Student: I have a small helical binder and the enzyme it is aimed at, 2-aminoethylphosphonate cytidylyltransferase. Here are the two chains.

Target sequence: MACVKGSNAEKTNAIIMAAGLGTRMAPLTKTTPKPLISVNGTPMIETVINALVTAGVERISVVVGYLKEQFCYLEERYPAVVLVENTEYLEKNNISSIYAAVDVLEQGATFICEADLVISDEHIFQPRPSRSCYFGRKFSGHTGDWVFDLDDSGKIVRIGKGGSDTYAMVGLSYFSAPDAKRLARFMHDAYKETGHEQLFWDDVVNNHIAELDLSIHPVEAQQIAELDSVAELAAFDHGYVYLLRS

Starting design: MTREEKYERAVEIFAARFKEFVDDYGDEFSDEELREAFNFWVDVYVEEKGIDGEEFKEFLTDRAFELLFKLYNQ

In silico complex, binder last:
């Protein structure tokens, strides 16, 4: 009777949220899911997968929805990749993408990643974090985008839109095994409430921020980029300049 | 579920979700870009739900008129 189930507590997994419509990059996203748009010859999601594989992550759950059939080649190309369907992606915000993979959070430490990133530093996840964190880029001035407020010890005390002279969200995070399990419980609890359909998964984290042990993992602009418009894409990969003139 | 109930449910979901998108990102878009986004979402819902696009737009007009009229009937 010595079946040890607790060995999963040291395993590190990943969730990549790839179900969204990519509305801000239409018309490209009418026929190609945003994570599969190539930037300088590489699909964006593959830059994320490659960085996770380099960090030794053996199970990468890619949560798909919009144009989900186009992602099937990833399971063939990457032994670590498993596709997970988000059947709620039209009805709910991205809370549904983490909920579709909530069992992964129950199994151990977990990276949670957006799929539509260009990771230029393949070693961005190394060394593996020793505590829960959001990856963040320091900025000066004000932004209306997602930011973090920190206490004097460097612990995250708020995740939300709008702030000044702090760290901005870049779409990568890590949850220790204890915090991943707490997050799974919070996700299940959120799903019982009316109105959960509108939530970002980050709203669930923020609603329970005092019960989690989150810090910032700083990153620099040369390590990672978010491309949210055709203009940004064309500036990064000149092969797309033709879309700006139409 | 009747055909009308299927369309009405799709319209309710579309209207709520598209309103959330506009609330979050609408000030980054011109009126033309919002109209293009609206039509893109219609195409996705049509394909995913297996419904008729012209009929769906009619249900949208009838049910989400005050929320989507500016974006749909310009």
């Amino acid at each position: 009777m010595a079946c040890v189930k607790g060995s999963n507590a040291e395993k590190t997994n990943a969730i990549i949220m790839a179900a969204g419509l990519g509305t801000r990059m239409a018309p490209l996203t009418k026929t190609t899911p945003k994570p599969l748009i190539s930037v300088n010859g590489t699909p964006m999601i593959e830059t994320v997968i490659n960085a996770l594989v380099t960090a030794g992550v053996e199970r990468i759950s890619v949560v798909v929805g919009y144009l989900k059939e186009q992602f099937c080649y990833l399971e063939e190309r990457y032994p670590a990749v498993v596709l997970v369907e988000n059947t709620e992606y039209l009805e709910k915000n991205n809370i549904s993408s983490i909920y579709a993979a909530v069992d992964v959070l129950e199994q151990g430490a977990t990276f949670i990643c957006e799929a539509d990133l260009v990771i230029s530093d393949e070693h961005i996840f190394q060394p593996r974090p020793s505590r829960s964190c959001y990856f963040g880029r320091k900025f000066s001035g004000h932004t209306g985008d997602w930011v973090f407020d920190l206490d004097d010890s460097g612990k995250i005390v708020r995740i939300g839109k709008g702030g000044s002279d702090t760290y901005a969200m870049v779409g990568l995070s890590y949850f220790s095994a204890p915090d991943a399990k707490r997050l799974a419980r919070f996700m299940h609890d959120a799903y019982k409430e009316t109105g959960h359909e509108q939530l970002f998964w980050d709203d669930v984290v923020n609603n329970h921020i005092a019960e989690l042990d989150l810090s910032i993992h700083p990153v620099e602009a040369q390590q990672i980029a978010e491309l949210d418009s055709v203009a940004e894409l064309a500036a990064f990969d000149h092969g797309y300049v033709y879309l700006l003139r139409s | 579920m009747t055909r009308e109930e299927k369309y009405e449910r799709a319209v309710e979901i579309f209207a709520a979700r598209f309103k959330e998108f506009v609330d979050d990102y609408g000030d980054e878009f011109s009126d033309e870009e919002l109209r293009e986004a609206f039509n893109f979402w219609v195409d996705v819902y049509v394909e995913e739900k297996g419904i008729d696009g012209e009929e769906f737009k009619e249900f949208l007009t009838d049910r989400a008129f005050e929320l989507l009229f500016k974006l749909y009937n310009q």

How does the design sit?

Tutor: Two binder helices share the work. On helix 1, I13 packs on the target's E91, R17 hydrogen-bonds to the backbone of K92 and packs on N93, and E20 packs on Q198. Further along, F21 packs on T23 and R24, D24 forms a salt bridge with K161, and E28 forms one with R24, where Y25 and F29 also pack. On helix 2, F40 packs on L21, T23, T29, K30 and Y66. W41 touches L21 and T23, V44 packs on L21, Y66 and L90, Y45 and E48 meet the loop around Y89 and L90, and K49 pairs with E91. All of this, structures and outcomes alike, comes from computer prediction; nobody has measured binding here.

Student: Take V11->G and R17->M, both on helix 1. What happens?

Tutor: The design ranks far worse than the starting sequence, which stays the parent sequence. V11 has no steady target contact before or after. M17 packs on E91 and K92 but loses R17's hydrogen bond to the K92 backbone. Contacts made by E20, F40 and W41 disappear too. Glycine tends to loosen a helix, which may contribute, but the two replacements can't be separated.

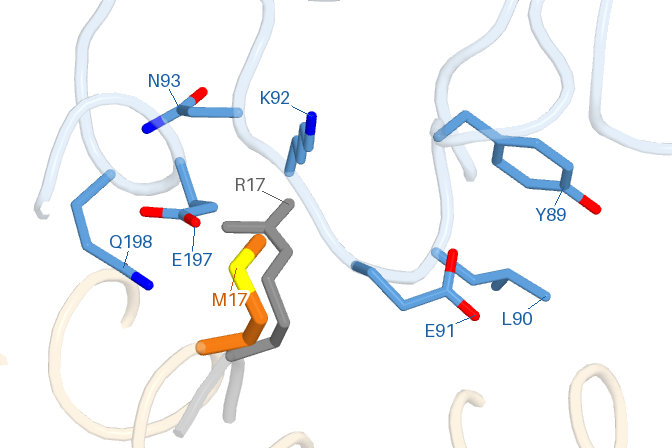
Close-up of R17->M near the target's E91, K92 and N93, with the old side chain gray, the new one orange and the target's residues blue. Throughout, dashed lines are the polar contacts of just the one model drawn; only those that persist from model to model count as bonds in the text.

Student: From that same parent, try E20->Q on helix 1 with W41->N and E48->Y on helix 2.

Tutor: This one comes out ahead in the prediction, so all three replacements carry forward into a new parent sequence. Q20 hydrogen-bonds to N93 and to the Q198 backbone, where E20 only packed on Q198. N41 keeps the hydrogen bond to T23 but gives up the packing on L21. Y48 swaps a hydrogen bond to Y89 for one to the T87 backbone, and packs on Y89, L90 and E91. A neutral aromatic may suit that stretch better than an acid, since E91 is itself negative. Which replacement matters most is unknown.

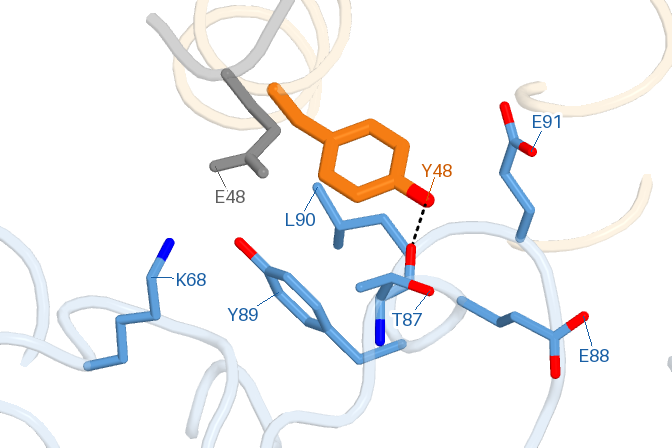
Close-up of E48->Y beside the target's T87, Y89, L90 and E91.

Student: Now D24->M and Y25->H on helix 1, plus Y45->M on helix 2?

Tutor: Predicted affinity decreases sharply, and the parent sequence is unchanged. M24 trades the salt bridge with K161 for packing on K161 and F200, while H25 still packs on R24. M45 keeps L90 but loses both the packing and the hydrogen bond that Y45 makes with E91. Methionine has no hydroxyl to replace that bond, a possible part of the cost.

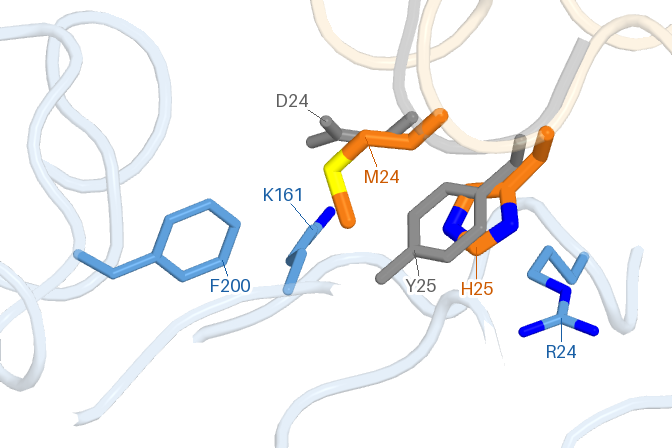
Close-up of D24->M and Y25->H with the target's R24, K161 and F200.

Student: What about the middle of helix 2, with F40->S and V44->M?

Tutor: The pair is predicted to impair binding severely, so neither is kept. In the parent sequence, F40 packs on L21, T23, T29, K30 and Y66, and V44 on L21, Y66 and L90. With the replacements, the model no longer settles on a trustworthy placement, so there are no new contacts to interpret. Serine is small and polar, a likely poor substitute for phenylalanine's broad greasy surface.

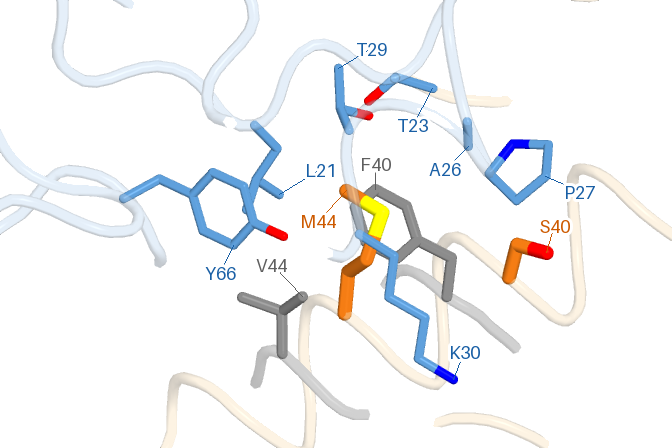
Close-up of F40->S and V44->M around the target's L21, T23, K30 and Y66.

Student: Suppose two helix 1 positions turn polar: A16->Q and F21->Q.

Tutor: Predicted affinity hardly moves, and the parent sequence stays. Residue 16 only grazes Q198 either way. Q21 gives up F21's packing on T23 and R24 but hydrogen-bonds to T23, and D24 gains packing on F200. The new polar contact may roughly offset the lost aromatic one.

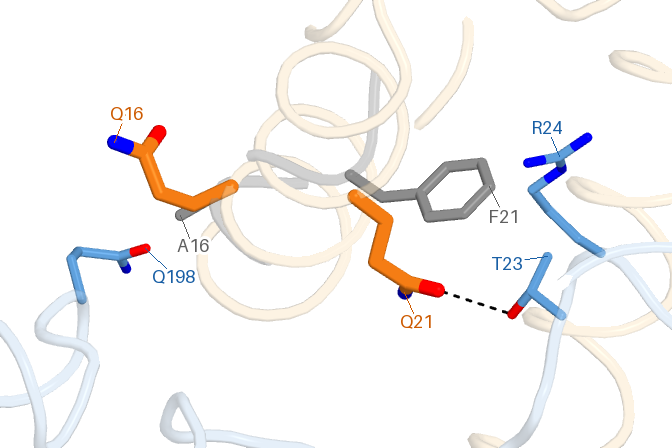
Close-up of A16->Q and F21->Q with the target's T23, R24 and Q198.

Student: And Q20->L with F21->Y, also on helix 1?

Tutor: That design ranks worse, so the parent sequence holds. L20 packs on Q198 but loses the hydrogen bonds to N93 and the Q198 backbone, which a leucine side chain cannot make. Y21 keeps F21's packing on T23 and R24. R17 gains hydrogen bonds to the backbones of Y89 and K92 while losing its packing on N93, so the loss at position 20 is the likelier cause, though not a proven one.

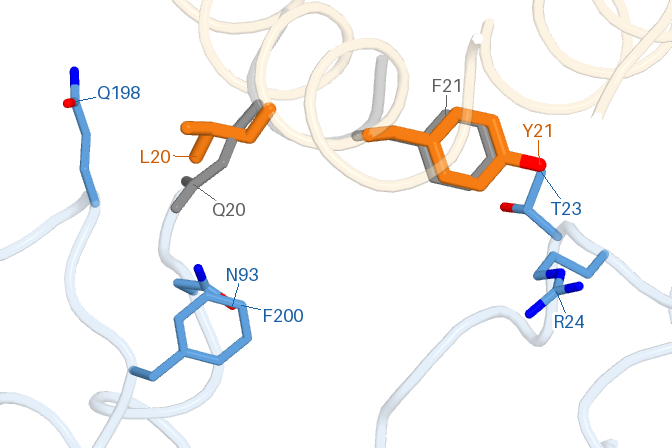
Close-up of Q20->L and F21->Y near the target's T23, R24, N93 and Q198.

Student: Next, A16->M on helix 1 and Y48->P on helix 2.

Tutor: The pair falls far behind in the prediction and is dropped. M16 does pack on Q198, more than A16 manages. P48, though, has only a marginal contact with L90 in place of Y48's hydrogen bond to the T87 backbone and its packing on Y89, L90 and E91. Y45 also loses E91, and V44 loses L90. Proline disrupts helices, which probably explains much of this.

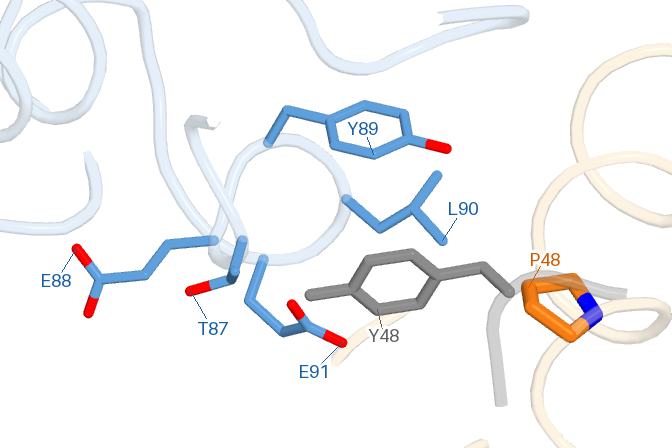
Close-up of Y48->P beside the target's T87, Y89, L90 and E91.

Student: Three greasy side chains, then: F21->L and D24->V on helix 1, N41->M on helix 2?

Tutor: Together they are predicted to diminish binding, and the parent sequence remains. L21 keeps T23 but not R24. V24 loses the salt bridge, though its backbone hydrogen-bonds to K161 and it packs on F200. M41 packs on T23, where N41 makes a hydrogen bond. Y45 loses its contacts with E91 as well. Giving up polar partners for greasy contact may be a poor trade here, but the set doesn't say at which position.

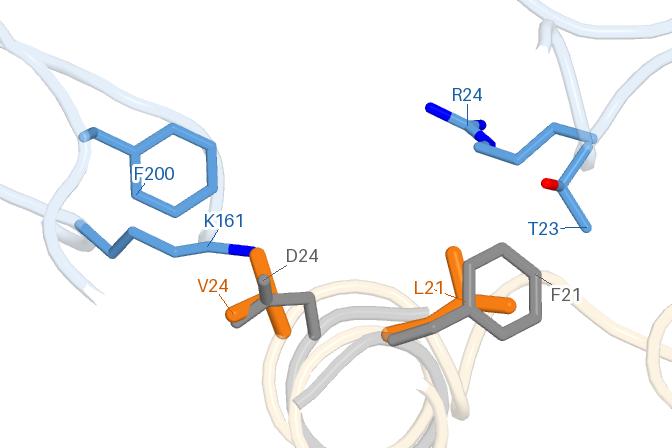
Close-up of F21->L and D24->V with the target's T23, R24, K161 and F200.

Student: What if helix 1 takes A16->H and D24->I?

Tutor: The prediction shows about the same affinity, so the parent sequence is kept. H16 makes no steady contact, replacing an alanine that had very little. I24 loses the salt bridge with K161 and packs on F200 instead, and R17 gains a hydrogen bond to the K92 backbone. Greasy contact with the aromatic F200 may make up for the lost charge pair.

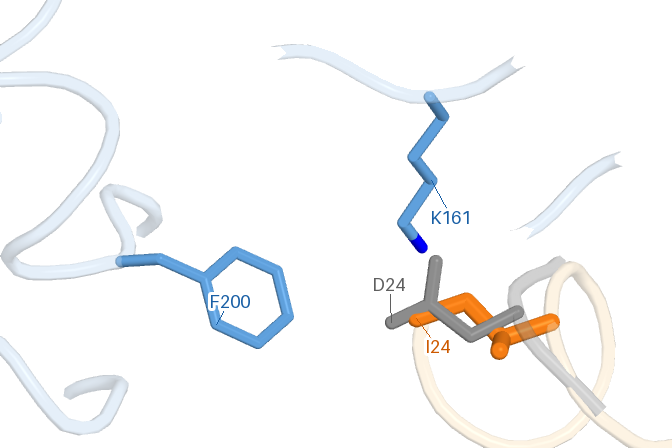
Close-up of D24->I between the target's K161 and F200.

Student: Back on helix 2, consider F40->W, Y45->V and K49->E.

Tutor: Predicted affinity drops heavily, and none of the three is kept. The parent sequence has F40 against L21, T23, T29, K30 and Y66, Y45 on L90 and E91, and K49 in a salt bridge with E91. The new placement is too uncertain to read. E49 would set a negative charge where K49 pairs with the negative E91, a plausible problem, but the other two may matter as much.

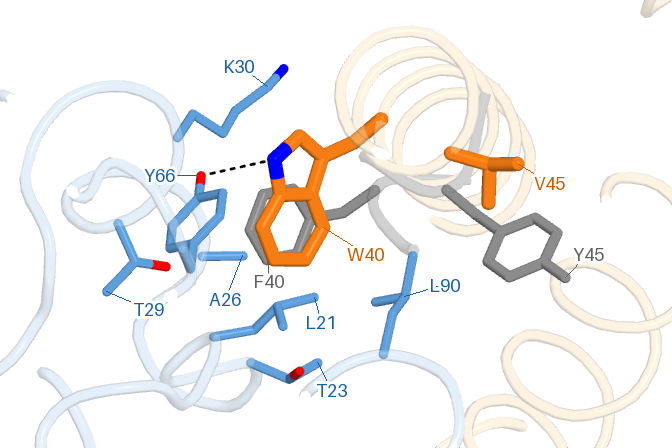
Close-up of F40->W and Y45->V around the target's L21, K30, Y66 and L90.

Student: How about Q20->L on helix 1 with N41->T and V44->A on helix 2?

Tutor: This design ranks far worse, leaving the parent sequence in place. At stake are Q20's hydrogen bonds to N93 and the Q198 backbone, N41's to T23, and V44's packing on L21, Y66 and L90. No dependable pose comes back, so their fate can't be traced. Alanine is smaller than valine and may fill the space by L21 and Y66 less well.

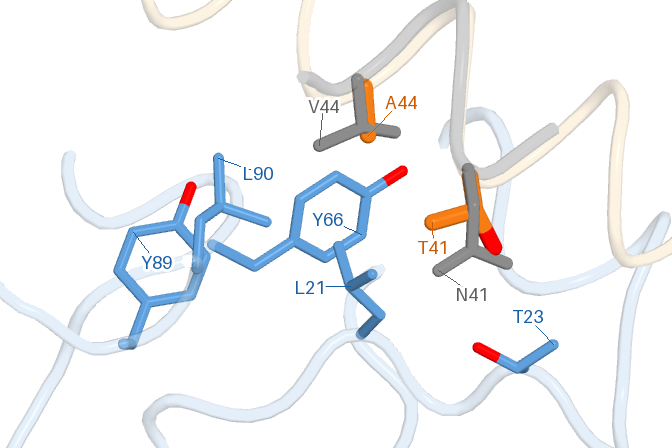
Close-up of N41->T and V44->A with the target's L21, T23, Y66 and L90.

Student: R17->N and E28->F on helix 1, and F29->H in the loop just after it?

Tutor: They are predicted to impair binding badly, and the parent sequence stands. R17 now packs on E91, K92 and N93 and hydrogen-bonds to Q198; N17 keeps the Q198 bond and adds one to the L90 backbone, but loses that packing. F28 and H29 make no steady contact, so E28's salt bridge with R24 and F29's packing on it both go. Phenylalanine has no charge to pair with R24, a likely part of the loss.

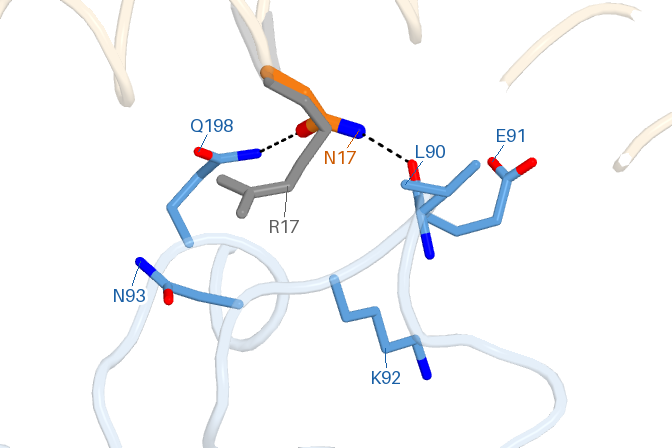
Close-up of R17->N near the target's L90, E91, K92, N93 and Q198.

Student: Then R17->Y and F21->L on helix 1, with Y48->N on helix 2.

Tutor: Predicted affinity decreases greatly, so nothing carries over. The model gives no reliable arrangement, and only the parent's contacts can be described: R17 along E91 to N93, F21 on T23 and R24, Y48 on Y89, L90 and E91. Asparagine lacks the aromatic ring that Y48 lays on that loop, which may hurt, but the three can't be told apart.

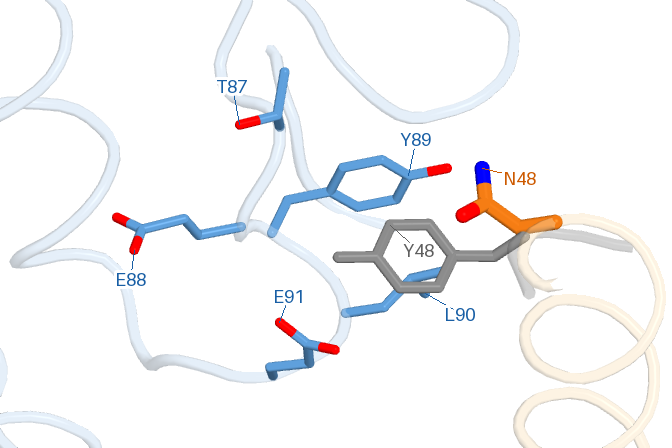
Close-up of Y48->N beside the target's T87, Y89, L90 and E91.

Student: On helix 2 again: F40->Y, Y45->V and Y48->L?

Tutor: It comes out far behind in the prediction, and the parent sequence is retained. Once more the pose is too unsure to show what the new side chains touch. Y40 stays aromatic but adds a polar hydroxyl, while V45 and L48 remove two tyrosines that meet L90 and E91. Losing both rings at once is a reasonable suspect.

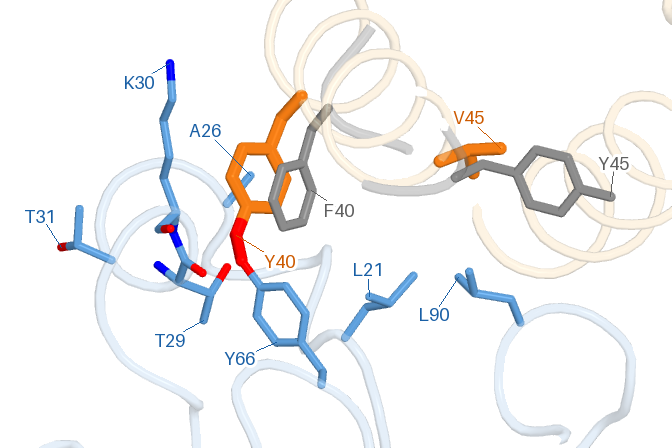
Close-up of F40->Y and Y45->V around the target's L21, K30, Y66 and L90.

Student: And R17->M with D24->M, both on helix 1?

Tutor: This pair is predicted to improve binding, and both replacements join the parent sequence. M17 keeps R17's packing on E91, K92 and N93 but loses the hydrogen bond to Q198. M24 gives up the salt bridge with K161 and packs on F200. The backbone of A16 now hydrogen-bonds to Q198. Methionine's long, flexible, greasy side chain may suit both spots, though their shares can't be split.

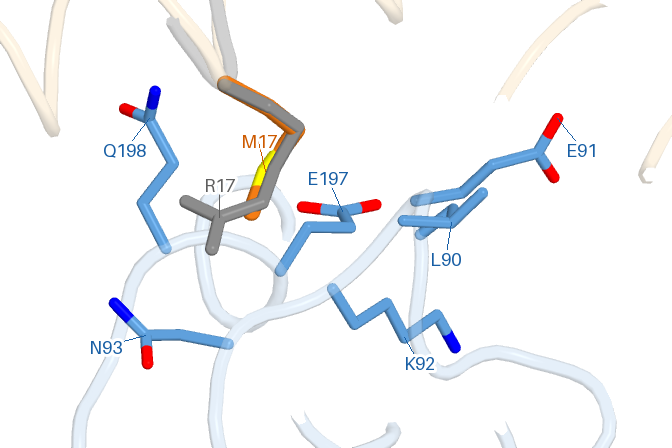
Close-up of R17->M near the target's E91, K92, N93 and Q198.

Student: So which sequence is the overall best?

Tutor: That one. It carries R17->M, E20->Q, D24->M, W41->N and E48->Y, and it ranks far better than the starting design, with a confidently predicted interface.

Best design: MTREEKYERAVEIFAAMFKQFVDMYGDEFSDEELREAFNFNVDVYVEYKGIDGEEFKEFLTDRAFELLFKLYNQ

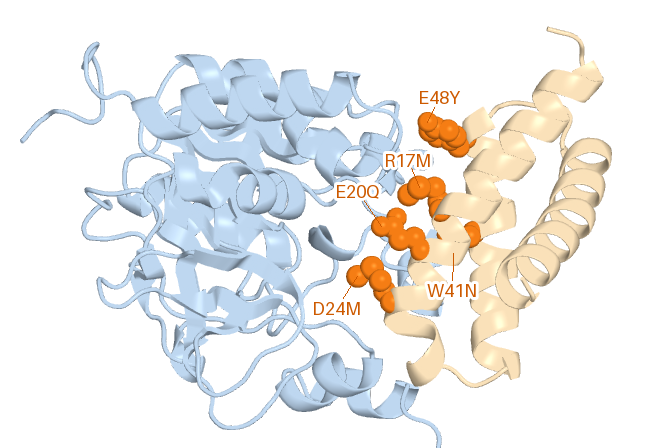
The whole final complex, with the target pale blue, the binder pale orange and the side chains that differ from the start as orange spheres.

Student: What does this target want from a binder?

Tutor: The predictions favor a greasy, aromatic helix 2. Keep F40 against L21, K30 and Y66, since serine, tryptophan and tyrosine all appear in designs that fall far behind. Keep V44 beside it, and tyrosines at 45 and 48 along T87 to E91; every substitute tried for them sits in a losing set. K49 suits the negative E91, and N41 suits T23.

On helix 1, Q20 is favored for its hydrogen bonds to N93 and Q198, and leucine there loses out twice. Position 24 doesn't seem to need its salt bridge with K161: isoleucine holds level and methionine is in the best design, both packing on F200. Methionine at 17 depends on its company, failing beside V11->G and succeeding beside D24->M. Position 21 tolerates glutamine, and 16 matters little when polar. Keeping E28 and F29 by R24 looks prudent, on the evidence of one mixed design.

Avoid proline or glycine within the helices, and a negative charge facing E91. Since replacements always come in groups, treat each of these as a lead, not a verdict.